Student: The target is the endoribonuclease YoeB: MRLVFENQGWEDYTSWLKNDRKMLVRINKLIEDVLRDPFTGIGKPEPLKFHLPGAWSRRIDDEHRLVYLVTDEEIIVLAARYHY
The starting antibody Fv is: VH: DVQLQESGPSLVKPSQTLSLTCSVTGDSVTNDLWSWIRKFPGNRLEYMGYVYGEDIIYYNPSLKSRISITRDTSKNQYYLDLNSVTTEDTATYYCANDNTDYWGQGTLVTVSA VL: DIVLTQSPATLSVTPGNSVSLSCRASQSIFFVLHWYQQKSHESPRLLIKAASDRLSGIPSRFSGSGSGTDFTLSINSVETEDFGMYFCQQELLGIITFGGGTKLEIK

The two are predicted to dock like this:
Amino acid sequence: MRLVFENQGWEDYTSWLKNDRKMLVRINKLIEDVLRDPFTGIGKPEPLKFHLPGAWSRRIDDEHRLVYLVTDEEIIVLAARYHY
Amino acid sequence: DVQLQESGPSLVKPSQTLSLTCSVTGDSVTNDLWSWIRKFPGNRLEYMGYVYGEDIIYYNPSLKSRISITRDTSKNQYYLDLNSVTTEDTATYYCANDNTDYWGQGTLVTVSA
Amino acid sequence: DIVLTQSPATLSVTPGNSVSLSCRASQSIFFVLHWYQQKSHESPRLLIKAASDRLSGIPSRFSGSGSGTDFTLSINSVETEDFGMYFCQQELLGIITFGGGTKLEIK
Repeated sequence: MRLVFENQGWEDYTSWLKNDRKMLVRINKLIEDVLRDPFTGIGKPEPLKFHLPGAWSRRIDDEHRLVYLVTDEEIIVLAARYHY
Repeated sequence: DVQLQESGPSLVKPSQTLSLTCSVTGDSVTNDLWSWIRKFPGNRLEYMGYVYGEDIIYYNPSLKSRISITRDTSKNQYYLDLNSVTTEDTATYYCANDNTDYWGQGTLVTVSA
Repeated sequence: DIVLTQSPATLSVTPGNSVSLSCRASQSIFFVLHWYQQKSHESPRLLIKAASDRLSGIPSRFSGSGSGTDFTLSINSVETEDFGMYFCQQELLGIITFGGGTKLEIK
């Protein structure tokens, strides 16, 4: 399974390296678990259904979510900041 | 101000478990990322691992099943256990927080028969 | 595994001159690269994060550049307090490794 970042997902992800490394560490743990099983695991995985079909969300903290799209071959990180 | 202090044995025999304690003052061990880093003779550094929160743990793949990092919130301490040590584990061991803003002074541990 | 290769292993310089220290990654790490300084008998100190972002309190003579696989730490007009070890460290996707270090010493 390949890991891909869309531009917004990459901007969000790398902003945490500069602003708050503990958030980056949380996101890295979530991504590891998404790659293991995109649909179950830590961070309360939820499908985004009608808002963004095929996409899923996991909780980084109270304020922030990891949003990713699941395809047959790829996990595509769409966002890693703010709440949908 | 945050302060970190390593403690533990300075001499460990081969095949034993190296156990170190980092005592944290000025911050809660529950609220930050806490790491162990070691410096070998010859000045090479190795990031050993960290613990953050209740469920986020990182171990350097080179240390794999030999390493354990744990914490005790009631004592405001976190710990390093390194199993089955050899003379190649002789190093100065440091504890440090997130972003490595605060470091302990380091403790030399020698592994010798 | 991502290997960081630092060169040269030792760099001799007269105070007042400028130097560049190299760190090369075995694969792209984008800009997820940090620079540390360690003087004798001291704990390491973070100088630069994210390839070029100098930490508060670090003198402006230190600067970082590069991305992908090739990174440089530059010290303009080296001062006597700058001698010691310099390490690069990467943490792409949570895997943390250090380079082998460069010793900066007086010529």
How does it sit?

Tutor: The structures and outcomes here are all computed, with no experiment to confirm them. Numbering is sequential along each chain, and residues not marked heavy or light are YoeB's.

The Fv lies along a mostly helical face. Its light chain covers YoeB's Trp10, Tyr13, Thr14, Leu17 and Lys18, with light Leu93 reaching strand residues Leu3 and Phe5. Heavy-chain loops meet Lys22, Val25 and Arg26. Acidic side chains on the antibody pair with Arg21 and Lys22.

Student: What comes of heavy p.Tyr52Gln with light p.Val32Thr, p.Glu91Asp and p.Leu93Arg?

Tutor: The modelled interaction gets far weaker, with no reliable pose. Light Leu93 lay against Leu3, Phe5 and Tyr13, probably a poor place for a charge, and light Glu91 paired with Arg21, which a shorter acid might miss. No single mutation can be blamed.

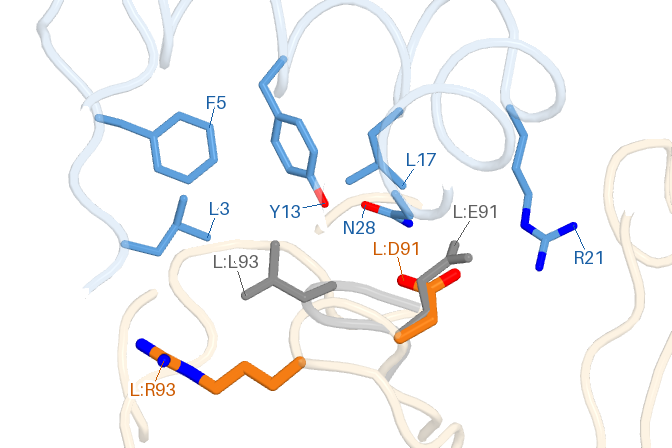
Light p.Leu93Arg and p.Glu91Asp, overlaid on the earlier pose near YoeB's Phe5, Tyr13 and Arg21, with old side chains gray, new ones orange and target residues blue. Here and below, any dashes link polar atoms that lie close in one sampled model; the text follows the consensus of the predictions, so the two can differ.

Student: And heavy p.Ile56Gly with light p.Val32Ala and p.Ala50Asp?

Tutor: This is expected to be a far weaker binder, and its placement is uncertain. Heavy Ile56 rested on Arg26, while light Val32 and Ala50 met Leu17. Trimming two side chains and putting a charge beside that leucine plausibly spoils the packing.

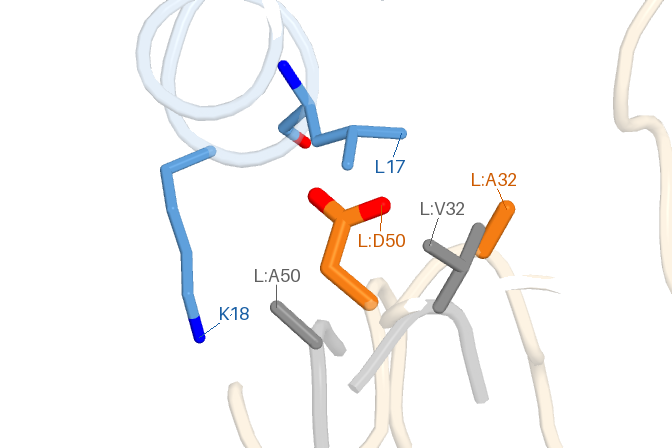
Light p.Ala50Asp and p.Val32Ala beside YoeB's Leu17 and Lys18.

Student: Suppose the heavy chain takes p.Asp32Glu, p.Leu33Tyr and p.Tyr52Trp?

Tutor: That is predicted to be severely damaging. The original residues paired with Lys22, touched Val25 and hydrogen-bonded to Arg26, respectively. Enlarging all three may crowd the helix, though there is no trustworthy pose to show it.

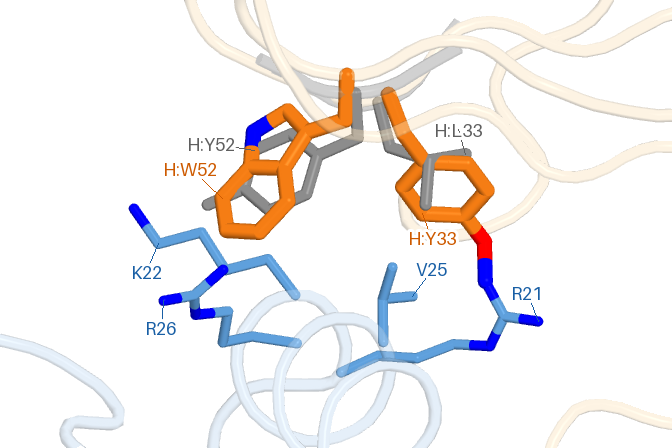
Heavy p.Tyr52Trp and p.Leu33Tyr near YoeB's Lys22, Val25 and Arg26.

Student: How about heavy p.Tyr50Val with light p.Gly94Ser?

Tutor: The pair is expected to reduce affinity sharply, leaving the pose unresolved. Valine may fall short of Val25, which heavy Tyr50 covered. Light Gly94 only grazed Asn28, but glycine's flexibility could matter to its loop.

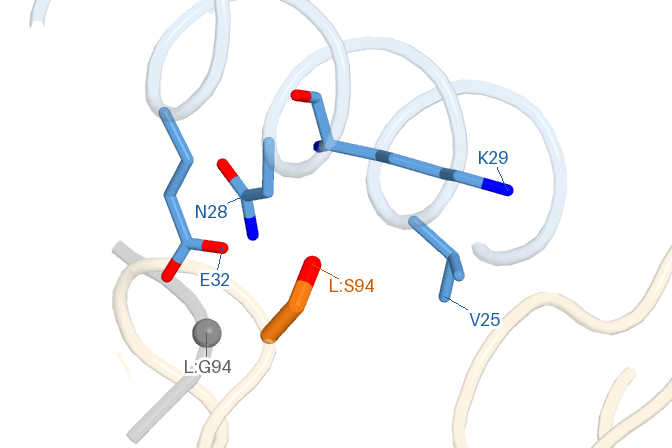
Light p.Gly94Ser near YoeB's Val25, Asn28 and Lys29.

Student: What about heavy p.Asn99Asp with light p.Val32Phe?

Tutor: The modelled interaction gets far stronger, making this variant the incumbent. Light Val32 reached only Leu17, whereas phenylalanine spreads across Tyr13, Thr14, Leu17 and Leu24, apparently filling a largely nonpolar patch. Heavy Asn99 just brushed Arg21; the aspartate forms a salt bridge with Lys22, which heavy Asp98 gives up. Either mutation, or both, may be responsible.

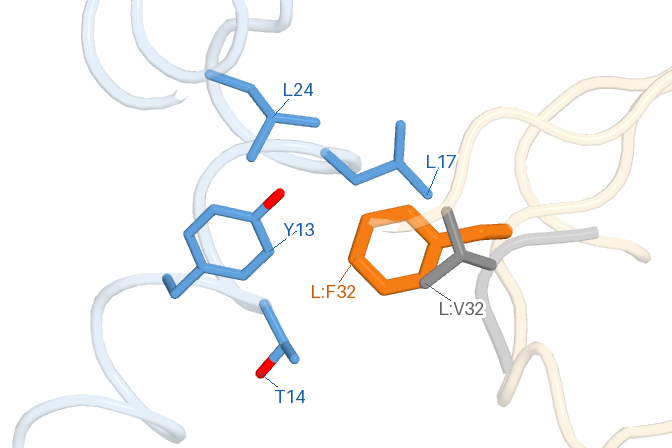
Light p.Val32Phe among YoeB's Tyr13, Thr14, Leu17 and Leu24.

Student: On that incumbent, light p.Phe30Leu and p.Asp53Glu?

Tutor: Expect a weaker binder. Light Leu30 still touches Trp10, and the longer light Glu53 gains a salt bridge to Lys18, so the contacts don't explain the drop. Perhaps tryptophan prefers an aromatic partner.

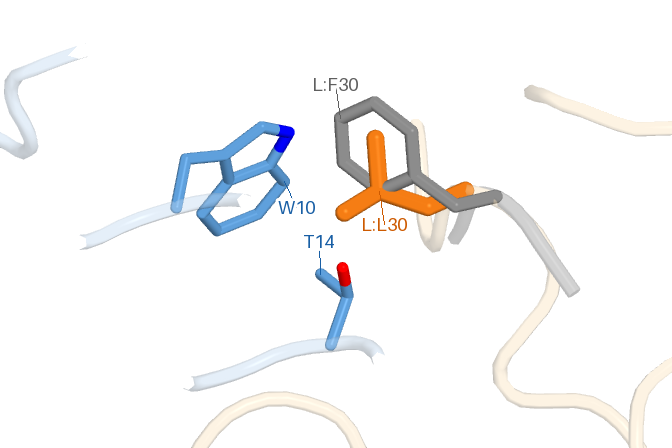
Light p.Phe30Leu beside YoeB's Trp10 and Thr14.

Student: Heavy p.Asn31Ser with light p.Phe31Gly and p.Ile95Pro?

Tutor: The modelled interaction gets weaker. Light Phe31 covered Thr14, Leu17 and Lys18, while glycine hardly reaches Leu17. Heavy residue 31 loses a marginal touch on Lys22. Light residue 95 makes no lasting contact, but proline might reshape its loop, since light Leu93 slips off Tyr13.

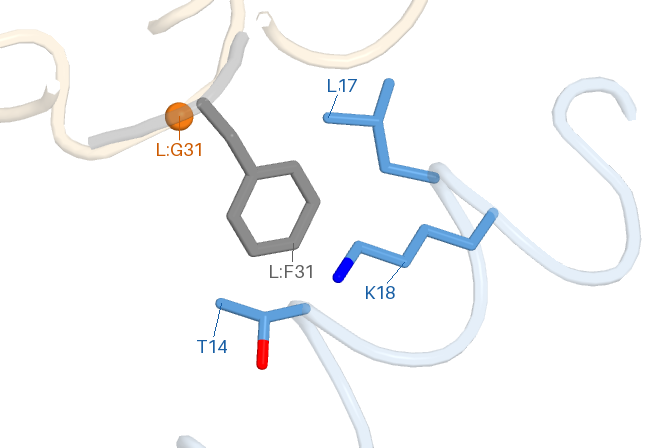
Light p.Phe31Gly near YoeB's Thr14, Leu17 and Lys18.

Student: What do light p.Ile29Val, p.Leu33Phe and p.Lys49Tyr do?

Tutor: They are expected to enhance affinity, and the incumbent now carries all three. Light Lys49, a framework residue, had no stable contact in the previous incumbent. Tyrosine lies against Leu17 and Arg21 and hydrogen-bonds to Leu17's backbone, although heavy Tyr52 loses its bond to Arg26. The other two stay off the target, so the tyrosine is the likeliest contributor, without being tested alone.

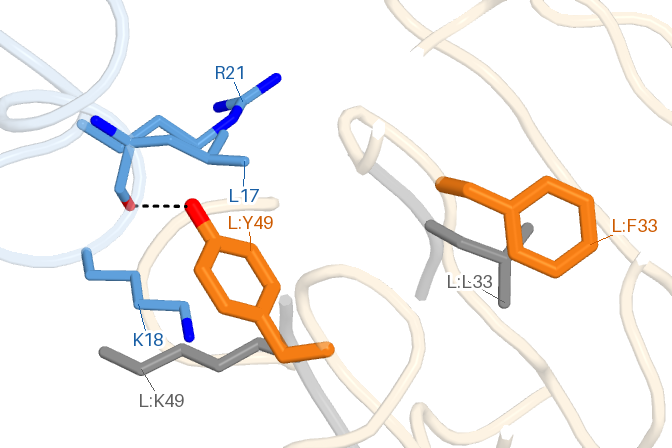
Light p.Lys49Tyr and p.Leu33Phe, with YoeB's Leu17, Lys18 and Arg21.

Student: And light p.Leu55Ile with p.Ile95Leu?

Tutor: These are predicted to be tolerated, with essentially no change, so the incumbent stays. Both are conservative swaps, with no sustained target contact before or after.

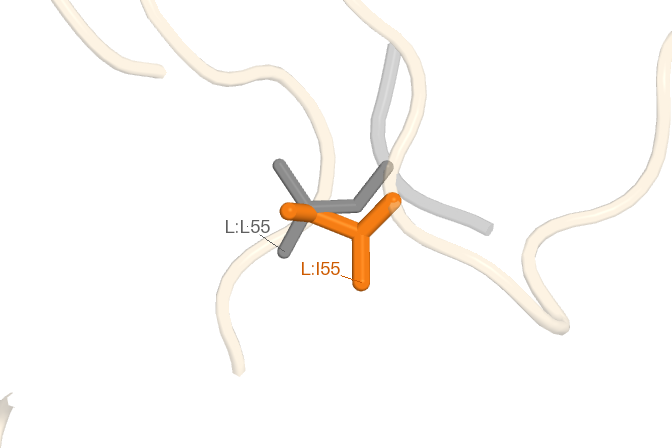
Light p.Leu55Ile, with no target residue close enough to draw.

Student: How does heavy p.Leu33Glu fare with light p.Phe30Gln and p.Phe32Arg?

Tutor: The modelled interaction gets much weaker, and no dependable pose emerges. Light Phe30 sat on Trp10, and light Phe32 spanned Trp10, Tyr13, Thr14, Leu17 and Leu24; polar replacements probably suit that surface badly. Heavy Leu33 had only skimmed Arg21 and Val25.

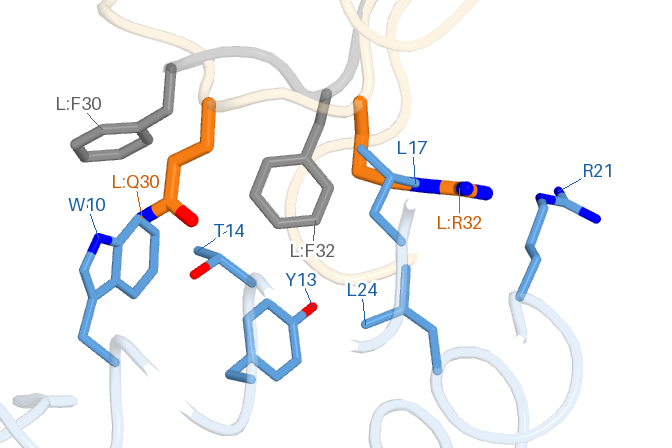
Light p.Phe32Arg and p.Phe30Gln, overlaid on the earlier pose near YoeB's Trp10, Tyr13 and Leu17.

Student: Take heavy p.Thr30Ala with light p.Phe31Gly, p.Ser52Thr and p.Leu55Ile.

Tutor: The set is predicted to be advantageous and becomes the incumbent. Light Gly31 again gives up packing on Thr14 and Leu17, light Thr52 newly grazes Lys18, and the other two make no lasting contact. Elsewhere, heavy Leu33 settles on Val25, heavy Asp98 pairs with Arg21 and light Asp53 meets Lys18, while heavy Asp99 loses its salt bridge. A small repositioning may explain the gain. Light p.Phe31Gly has now appeared in both a weaker and a stronger variant, so its effect seems to depend on context.

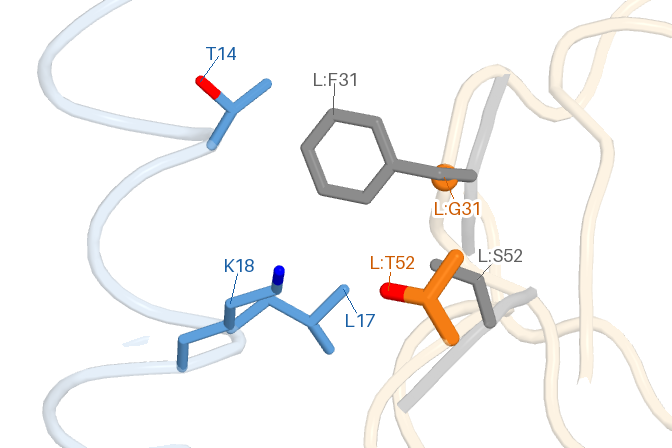
Light p.Phe31Gly and p.Ser52Thr near YoeB's Thr14, Leu17 and Lys18.

Student: What happens with heavy p.Asp99Thr and light p.Tyr49Asn?

Tutor: They are expected to reduce affinity greatly. Heavy Thr99 scarcely reaches Lys22, where aspartate rested. Light Asn49 loses the tyrosine's backbone hydrogen bond and its packing on Leu17 and Arg21. Both losses may count.

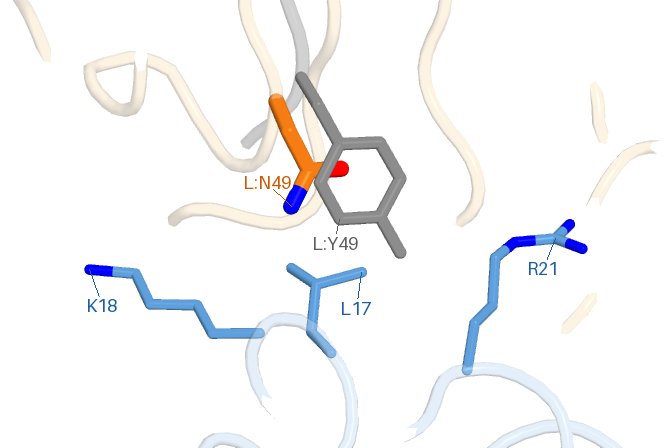
Light p.Tyr49Asn beside YoeB's Leu17, Lys18 and Arg21.

Student: And heavy p.Glu54Asp with light p.Tyr49Lys?

Tutor: This should be a weaker binder, by prediction. Heavy residue 54 stays off the target. Light Lys49 hydrogen-bonds to Lys18's backbone but no longer covers Leu17 and Arg21, suggesting that the ring supplies something a hydrogen bond alone cannot.

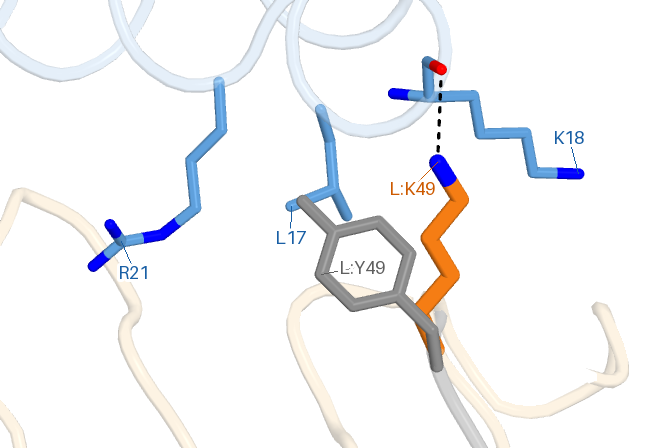
Light p.Tyr49Lys beside YoeB's Leu17, Lys18 and Arg21.

Student: What of light p.Ala50Trp, p.Glu91Ile and p.Gly94Thr?

Tutor: They are predicted to be very damaging, with no credible pose. Light Ala50 sat close against Leu17 and Lys18, where tryptophan may not fit. Isoleucine cannot keep light Glu91's salt bridge to Arg21, and threonine might strain the loop where light Gly94 skirted Tyr13 and Asn28.

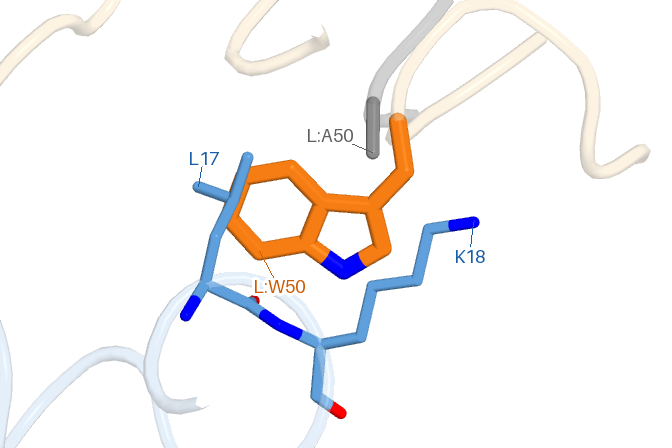
Light p.Ala50Trp, overlaid on the earlier pose beside YoeB's Leu17 and Lys18.

Student: And heavy p.Leu33Phe and p.Tyr52Leu with light p.Phe30Ser and p.Glu91Ser?

Tutor: The modelled interaction gets far weaker. Heavy Phe33 adds Arg21 and Lys22 to its Val25 contact, and light Ser30 still touches Trp10. But heavy Leu52 lacks the hydrogen bond to Arg26 that tyrosine had regained, and light Ser91 lets go of Arg21. The lost polar pairings may outweigh the added packing.

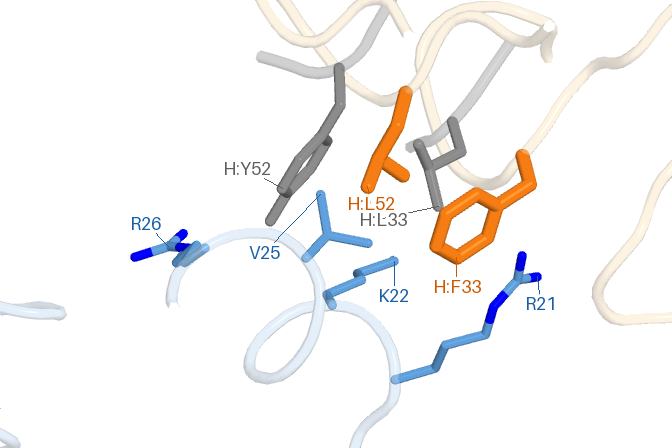
Heavy p.Leu33Phe and p.Tyr52Leu near YoeB's Arg21, Lys22, Val25 and Arg26.

Student: Which design comes out best?

Tutor: The incumbent with heavy p.Thr30Ala and p.Asn99Asp, plus light p.Ile29Val, p.Phe31Gly, p.Val32Phe, p.Leu33Phe, p.Lys49Tyr, p.Ser52Thr and p.Leu55Ile. It has a confidently modelled interface and is expected to be a far stronger binder than the start.
Its sequence is: VH: DVQLQESGPSLVKPSQTLSLTCSVTGDSVANDLWSWIRKFPGNRLEYMGYVYGEDIIYYNPSLKSRISITRDTSKNQYYLDLNSVTTEDTATYYCANDDTDYWGQGTLVTVSA VL: DIVLTQSPATLSVTPGNSVSLSCRASQSVFGFFHWYQQKSHESPRLLIYAATDRISGIPSRFSGSGSGTDFTLSINSVETEDFGMYFCQQELLGIITFGGGTKLEIK

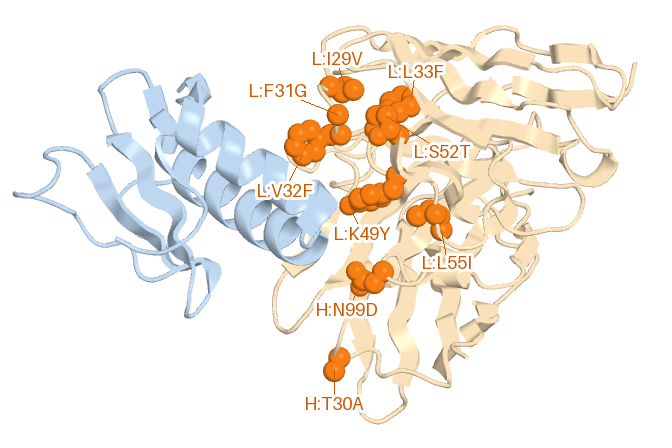
The final complex, with YoeB pale blue, the antibody pale orange and side chains differing from the start as orange spheres.

Student: So what does YoeB want from a binder?

Tutor: The predictions favor aromatic cover for its nonpolar patch: light Phe32 across Trp10 to Leu24, light Phe30 on Trp10, and light Tyr49 on Leu17 and Arg21. Light Leu93 suits Leu3, Phe5 and Tyr13, while heavy Leu33, Tyr50 and Tyr52 surround Val25, the last also bonding to Arg26.

They also favor acids facing the basic residues: light Glu91 and heavy Asp98 at Arg21, heavy Asp32 and Asp99 at Lys22, and light Asp53 at Lys18.

They disfavor charges on the nonpolar patch, bulk or charge at light Ala50, and replacing light Glu91 or Gly94. Since mutations always came in groups, each of these preferences remains an inference.